Biochemist: The target is a protein listed as a superoxide dismutase from a Rhodospirillaceae bacterium, possibly just one domain of it.

Target: MKILAISKRPPGATADRLAALAVDEAARVWALQCEGTIREIYFCAERPAAVVILECADGDEARDILATLPMVEAGVLDFDILPLQPFDHYERLFRDEFKR

The starting design is a 65-residue minibinder: SIEELIKEVRAAIEKLSESQRILFEKALNALIKRYDNGEISDEEFIRMLRQALEFMKAFGEQQAV

Co-folded model of the target and the binder:
Amino acid sequence: MKILAISKRPPGATADRLAALAVDEAARVWALQCEGTIREIYFCAERPAAVVILECADGDEARDILATLPMVEAGVLDFDILPLQPFDHYERLFRDEFKR
Amino acid sequence: SIEELIKEVRAAIEKLSESQRILFEKALNALIKRYDNGEISDEEFIRMLRQALEFMKAFGEQQAV
């Protein structure tokens, strides 16, 4: 299933700690992309947050996968995890209830 | 070519530490499998391979200090 993960900084995370882990973090993200576990990753344009789309079994697995990131292991990054479901409202375009 | 790029990536991996080599070899094999299965485009595959070279270059610079 698809999982949305949005990063957040725990209290006390410093820019120096993040910078020190940046290359190792990027390498682990690259490996997860190679395996097809991370499908998409972006930085938010207007806030200091990353957005990750994962493909795995459930939210608990997504949490376990993200825990392997060096910044999460170091306690300087955390994630809000939002399991996703398909958009199924396309069928409603053929129902009278949209004419309301 | 894609084949030449794969050879370049594998050659760069051989120069890494054991732990980094294991990481990149496993990831590269997974990427090749997905490419061969038609799960990723030529363009995305090439992009991912070039990213691997950039990461391994950055690791070398980081460890040289």

Where does it sit?

Structural biologist: Its second and third helices lie against a helical stretch of the target running from V23 to E35, followed by G36 in a loop. Every structure and binding effect we discuss is computed, not measured.

Biochemist: The first round is A52W. The binder's A52, in helix 3, rests against the target's W30. Might this variant bind more poorly?

Structural biologist: Yes, far poorer binding is expected, and no reliable pose emerges. Alanine probably leaves room for the target's ring that a second tryptophan would fill. We keep the starting design.

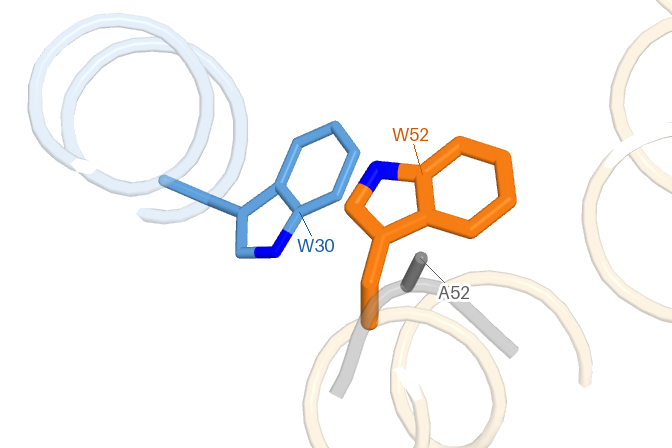
A52W overlaid on the earlier pose near target W30, with the old side chain gray, the new one orange and target residues blue. In every panel, a dashed line is a polar contact in that particular model; the text counts only contacts that most of the models share.

Biochemist: The binder's F24, in helix 2, touches target A27 and W30. Can I order F24M without worrying about losing binding?

Structural biologist: Yes, predicted binding improves, so this becomes the working design. Methionine keeps only the W30 contact, while the binder's F55 now reaches target A27. A flexible side chain may let the helices settle more closely.

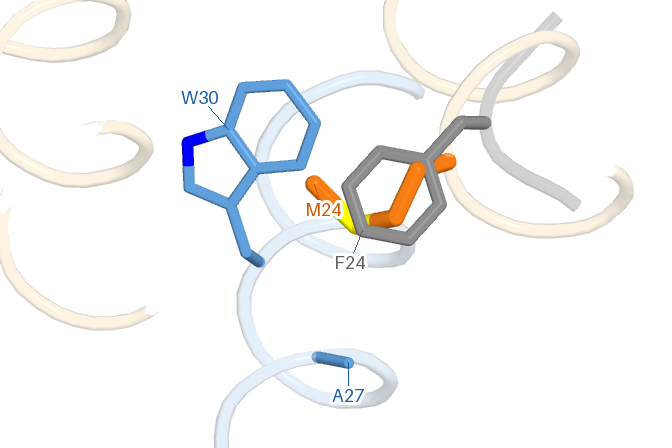
F24M with target A27 and W30.

Biochemist: The binder's Q63, near the end of helix 3, has no lasting contact with the target. Is Q63M neutral?

Structural biologist: Yes, it is predicted to be about neutral. Methionine finds no partner either, which likely explains it. We keep Q63.

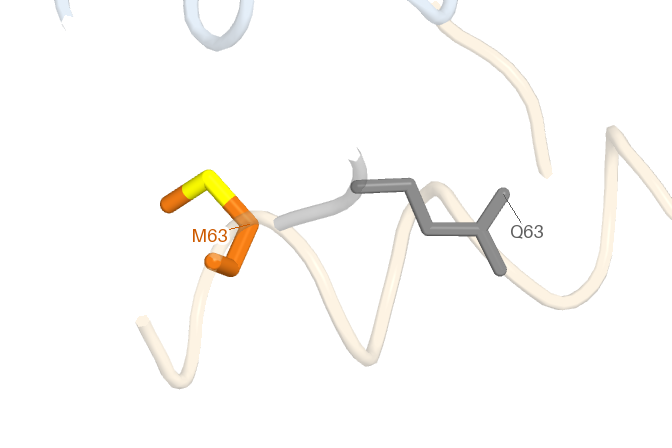
Q63M with the old binder overlaid on the new pose and no target residue close enough to draw.

Biochemist: The binder's A30, in helix 2, lies against target E35. Would you expect A30I to weaken binding?

Structural biologist: No, it should bind better, and it joins the working design. Isoleucine still meets E35, perhaps covering more of its hydrocarbon portion. The binder's R34 also no longer sits near the target's R39, which may ease repulsion between positive charges.

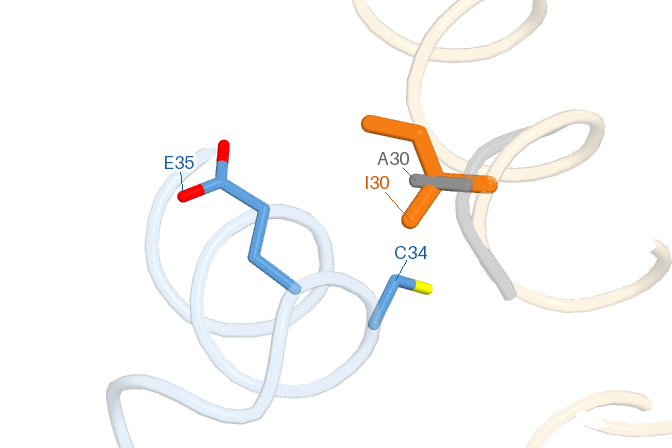
A30I with target C34 and E35.

Biochemist: Take A27F/L31M/E39W. The binder's A27 nestles against target W30, A31 and C34, its L31 touches C34, and its loop residue E39 makes no regular contact. Is that safe to order?

Structural biologist: No, binding likely drops sharply, with no dependable pose, so we discard it. A phenyl ring could be too large for alanine's snug spot, but the three mutations can't be judged separately.

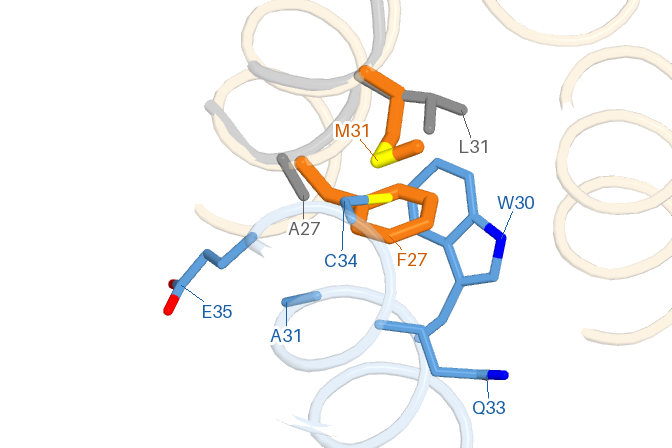
A27F and L31M overlaid on the earlier pose, with target W30, A31, Q33, C34 and E35.

Biochemist: In L28F/A52K/F55L, all three original binder residues touch target W30, and F55 also meets A26 and A27. Is the combination neutral?

Structural biologist: No, it is predicted to be very detrimental, and the binder has no convincing placement. Lysine at 52 could crowd W30, as tryptophan may have done, though either other mutation could contribute. None is kept.

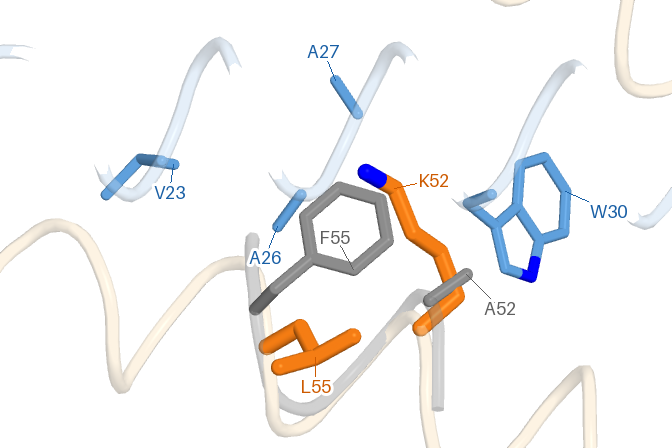
F55L and A52K overlaid on the earlier pose, with target V23, A26, A27 and W30.

Biochemist: The binder's M48, in helix 3, packs against target W30, Q33 and C34, and its backbone hydrogen-bonds to W30. Might M48Q bind more poorly?

Structural biologist: Yes, much poorer binding is expected, and the pose becomes uncertain. Glutamine is similar in length, but its polar amide probably suits this spot less well than methionine's greasy thioether. M48 stays.

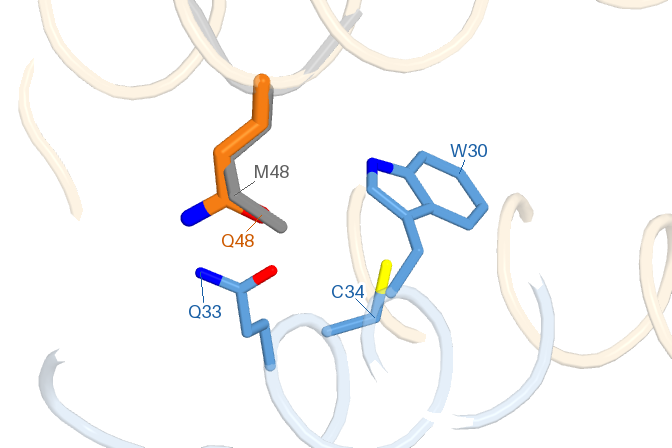
M48Q overlaid on the earlier pose, with target W30, Q33 and C34.

Biochemist: The binder's L31 sits against target C34. Can I order L31Y and expect binding to hold?

Structural biologist: No, predicted binding falls steeply, so leucine remains. Tyrosine still touches C34, and the contacts alone don't explain the loss. Its larger, rigid ring may fit poorly between the helices.

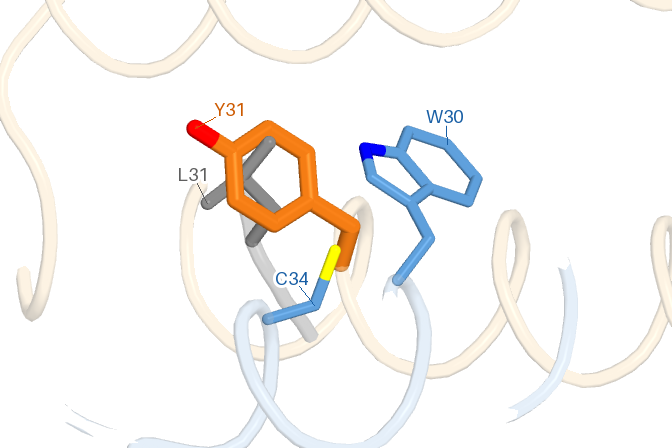
L31Y with target W30 and C34.

Biochemist: The binder's R34, in helix 2, hydrogen-bonds to the backbone of target C34 and leans on E35. Does R34E leave binding unchanged?

Structural biologist: No, the model has it as strongly detrimental, without a trustworthy pose. Arginine can donate hydrogen bonds to the carbonyls exposed at a helix's end. Glutamate cannot, and it may also repel E35. We retain R34.

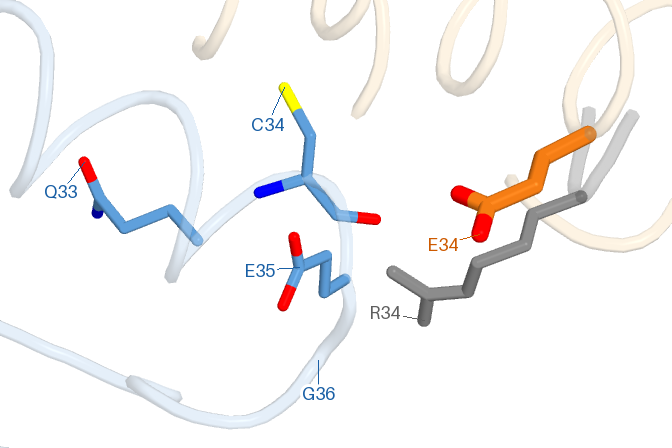
R34E with target Q33, C34, E35 and G36.

Biochemist: The binder's Q51, in helix 3, only grazes target W30 and Q33. Would Q51K be expected to bind less well?

Structural biologist: No, binding should be similar. Lysine brushes the same residues just as lightly, so one long polar side chain seems as good as the other. The working design is unchanged.

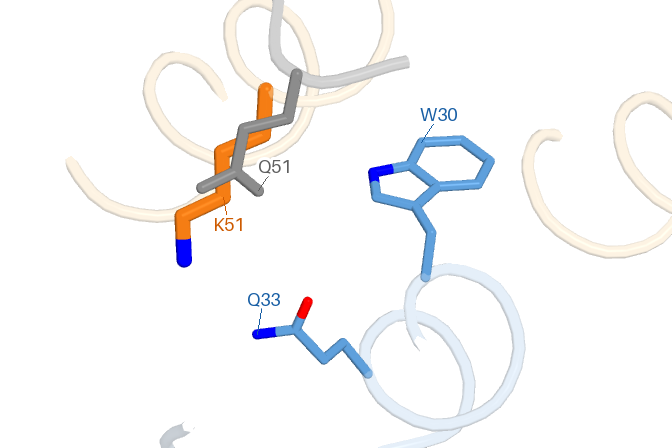
Q51K with target W30 and Q33.

Biochemist: In the working design, F59 of helix 3 rests on target V23. Could I order F59Y without sacrificing binding?

Structural biologist: Yes, binding should hold steady. Tyrosine packs against V23, D24 and A27, and hydrogen-bonds to D24 and the V23 backbone. Those bonds may only repay the cost of taking polar groups out of water. With no clear gain, it isn't adopted.

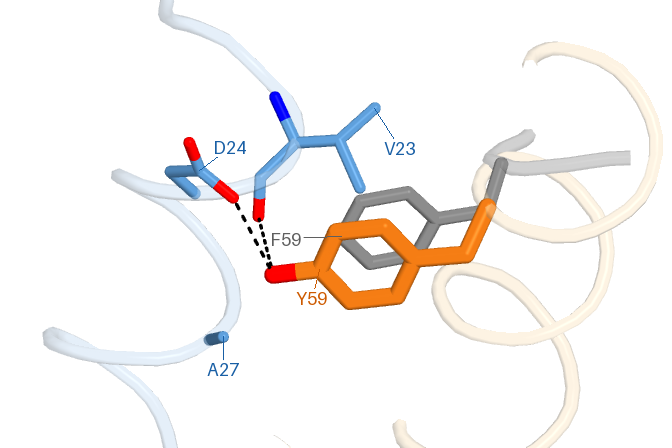
F59Y with target V23, D24 and A27.

Biochemist: Consider L31I/Q51P/F59L. The binder's L31 meets target C34, Q51 skims W30 and Q33, and F59 meets V23. Is this set neutral?

Structural biologist: No, a large predicted loss rules it out. I31 and L59 keep their partners, but P51 has none. The binder's M48 and F55 lose their packing against W30, and F55 also leaves target A27. Proline may distort helix 3, though its effect isn't isolated.

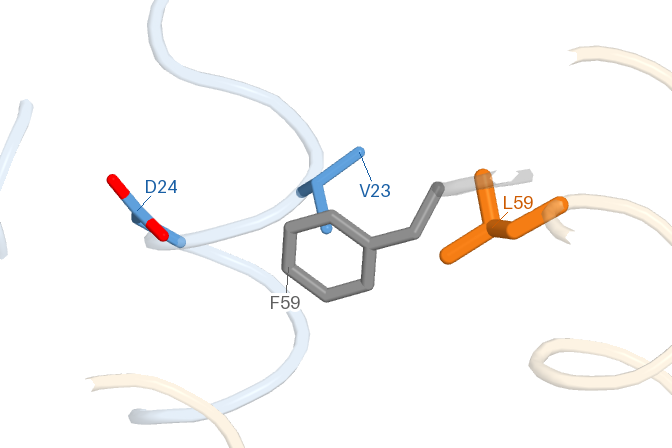
F59L with target V23 and D24.

Biochemist: Back to the binder's R34, with its hydrogen bond to the target C34 backbone and its contact with E35. Might R34T bind more poorly?

Structural biologist: Yes, it is expected to be far poorer, and we drop it. Threonine makes no sustained contact, and the pose shifts: the binder's L31 picks up W30 while its L23 leaves target A27. Since an uncharged replacement also suffers, arginine's reach and hydrogen bonding probably matter.

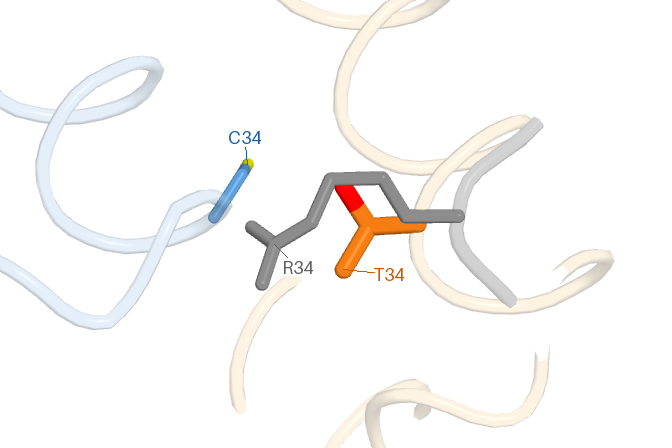
R34T with target C34, the old binder overlaid on the new pose.

Biochemist: In I30V/L31Y/R34I, the binder's original I30 touches target E35, L31 touches C34, and R34 engages both. Can I order it without risking binding?

Structural biologist: No, binding likely collapses, and no credible pose appears. L31Y was already very costly alone, and isoleucine can't make arginine's hydrogen bond, so we learn little about valine at 30. All three are set aside.

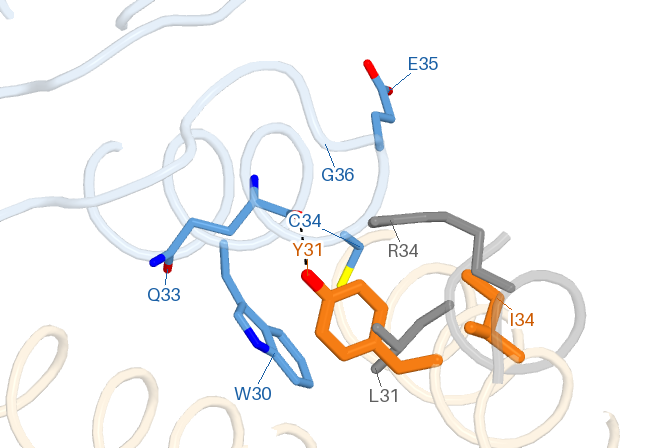
L31Y and R34I with target W30, Q33, C34, E35 and G36.

Biochemist: The binder's F55, in helix 3, covers target A26, A27 and W30. Is F55I a neutral change?

Structural biologist: No, it is predicted to be beneficial, and it enters the working design. Isoleucine touches the same residues, so the contacts don't reveal why. A compact hydrophobic side chain may fit better beside the target's tryptophan.

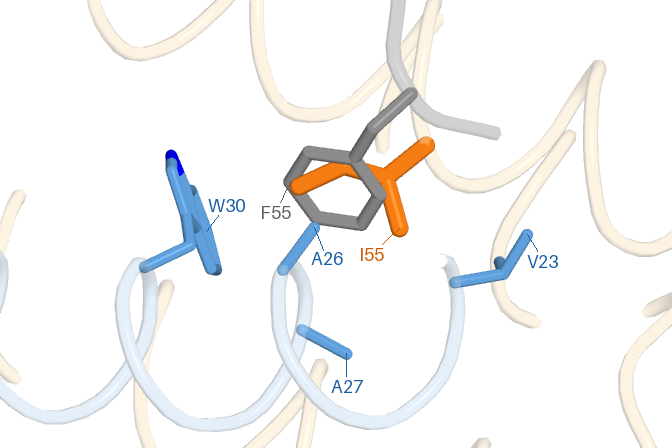
F55I with target V23, A26, A27 and W30.

Biochemist: The binder's F59 now lies across target V23, D24 and A27. Might F59I weaken binding?

Structural biologist: Yes, poorer binding is expected, so F59 stays. Isoleucine reaches only V23, and the binder's L23 loses target A27 and A31. This position seems to need the span of an aromatic ring.

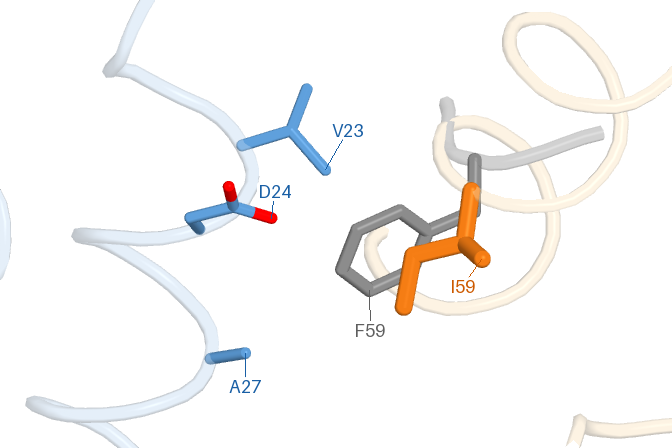
F59I with target V23, D24 and A27.

Biochemist: The binder's M48 still packs against target W30, Q33 and C34, with its backbone bonded to W30. With I55 in place, can I safely order M48Q?

Structural biologist: No, predicted binding again drops sharply, and we keep methionine. This time there is a pose: glutamine preserves the backbone bond and adds another hydrogen bond to W30, but the packing is gone. That bond apparently can't replace the nonpolar contact.

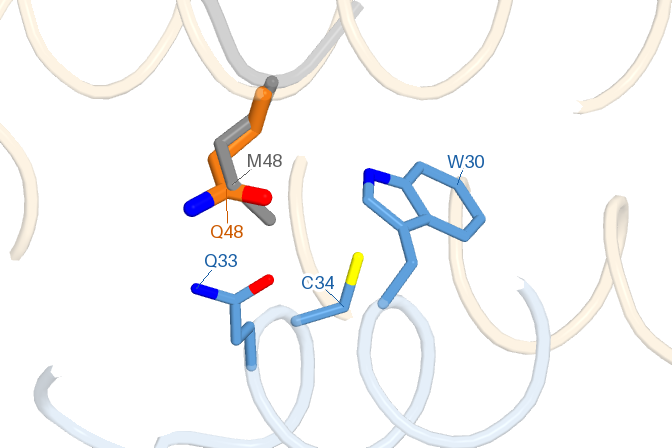
M48Q with target W30, Q33 and C34.

Biochemist: What about Q51I/F59Y/G60A, all in helix 3? The binder's Q51 grazes target W30 and Q33, F59 spans V23, D24 and A27, and G60 has no consistent contact. Is that neutral?

Structural biologist: No, the predicted effect is beneficial, making this the working design. I51 packs against W30, while Y59 lies on V23 and A27 and hydrogen-bonds to D24. A60 stays clear of the target but may steady the helix, and the binder's L23 loses target A27. F59Y alone was about neutral in an earlier design, and we can't credit any single mutation here.

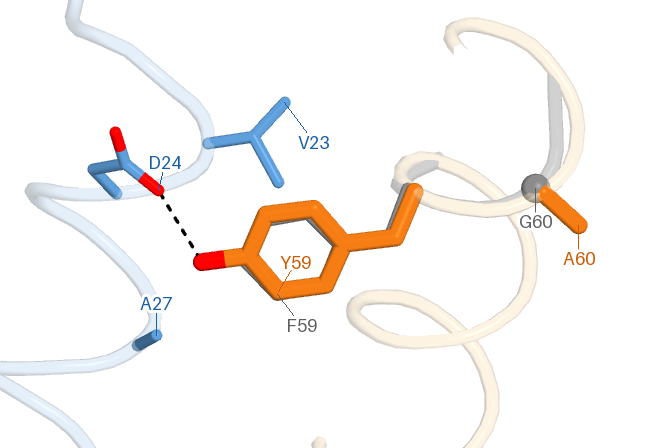
F59Y and G60A with target V23, D24 and A27.

Biochemist: Which design comes out best overall?

Structural biologist: That one, carrying F24M/A30I/Q51I/F55I/F59Y/G60A. It is predicted to bind far better than the start, with a confidently modelled interface.

Final design: SIEELIKEVRAAIEKLSESQRILMEKALNILIKRYDNGEISDEEFIRMLRIALEIMKAYAEQQAV

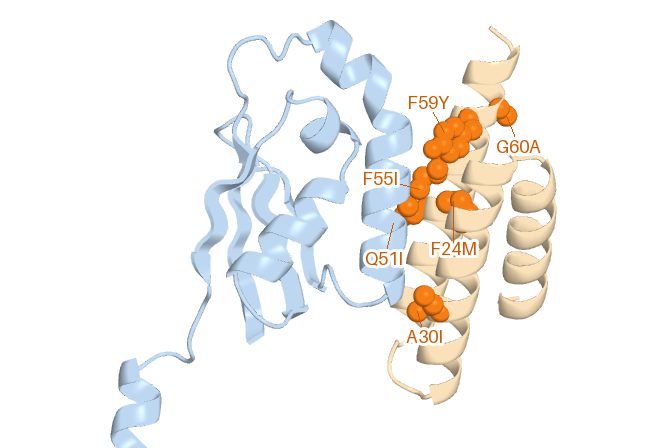
The whole final complex, with the target pale blue, the binder pale orange and side chains that differ from the start as orange spheres.

Biochemist: So what does this target want from a binder?

Structural biologist: The predictions favor close nonpolar packing around the target's W30, supplied by the binder's M24, A27, M48, I51, A52 and I55. They prefer methionine at 48 and a small residue at 52, and perhaps at 27, though that position was never changed alone. At 24 and 55, methionine and isoleucine respectively do better than phenylalanine.

Where the target helix ends, they favor the binder's I30 against E35, L31 against C34, and R34 hydrogen-bonding to the backbone of Q33 and C34. At the other end, binder position 59 suits phenylalanine or tyrosine over target V23 and A27, with tyrosine also bonding to D24.

They argue against bulk at binder position 52, tyrosine at 31, glutamine at 48, isoleucine at 59 and the loss of arginine at 34. Proline within helix 3 is also suspect. An extra hydrogen bond is not enough to raise predicted affinity, especially when it comes at the expense of packing on W30.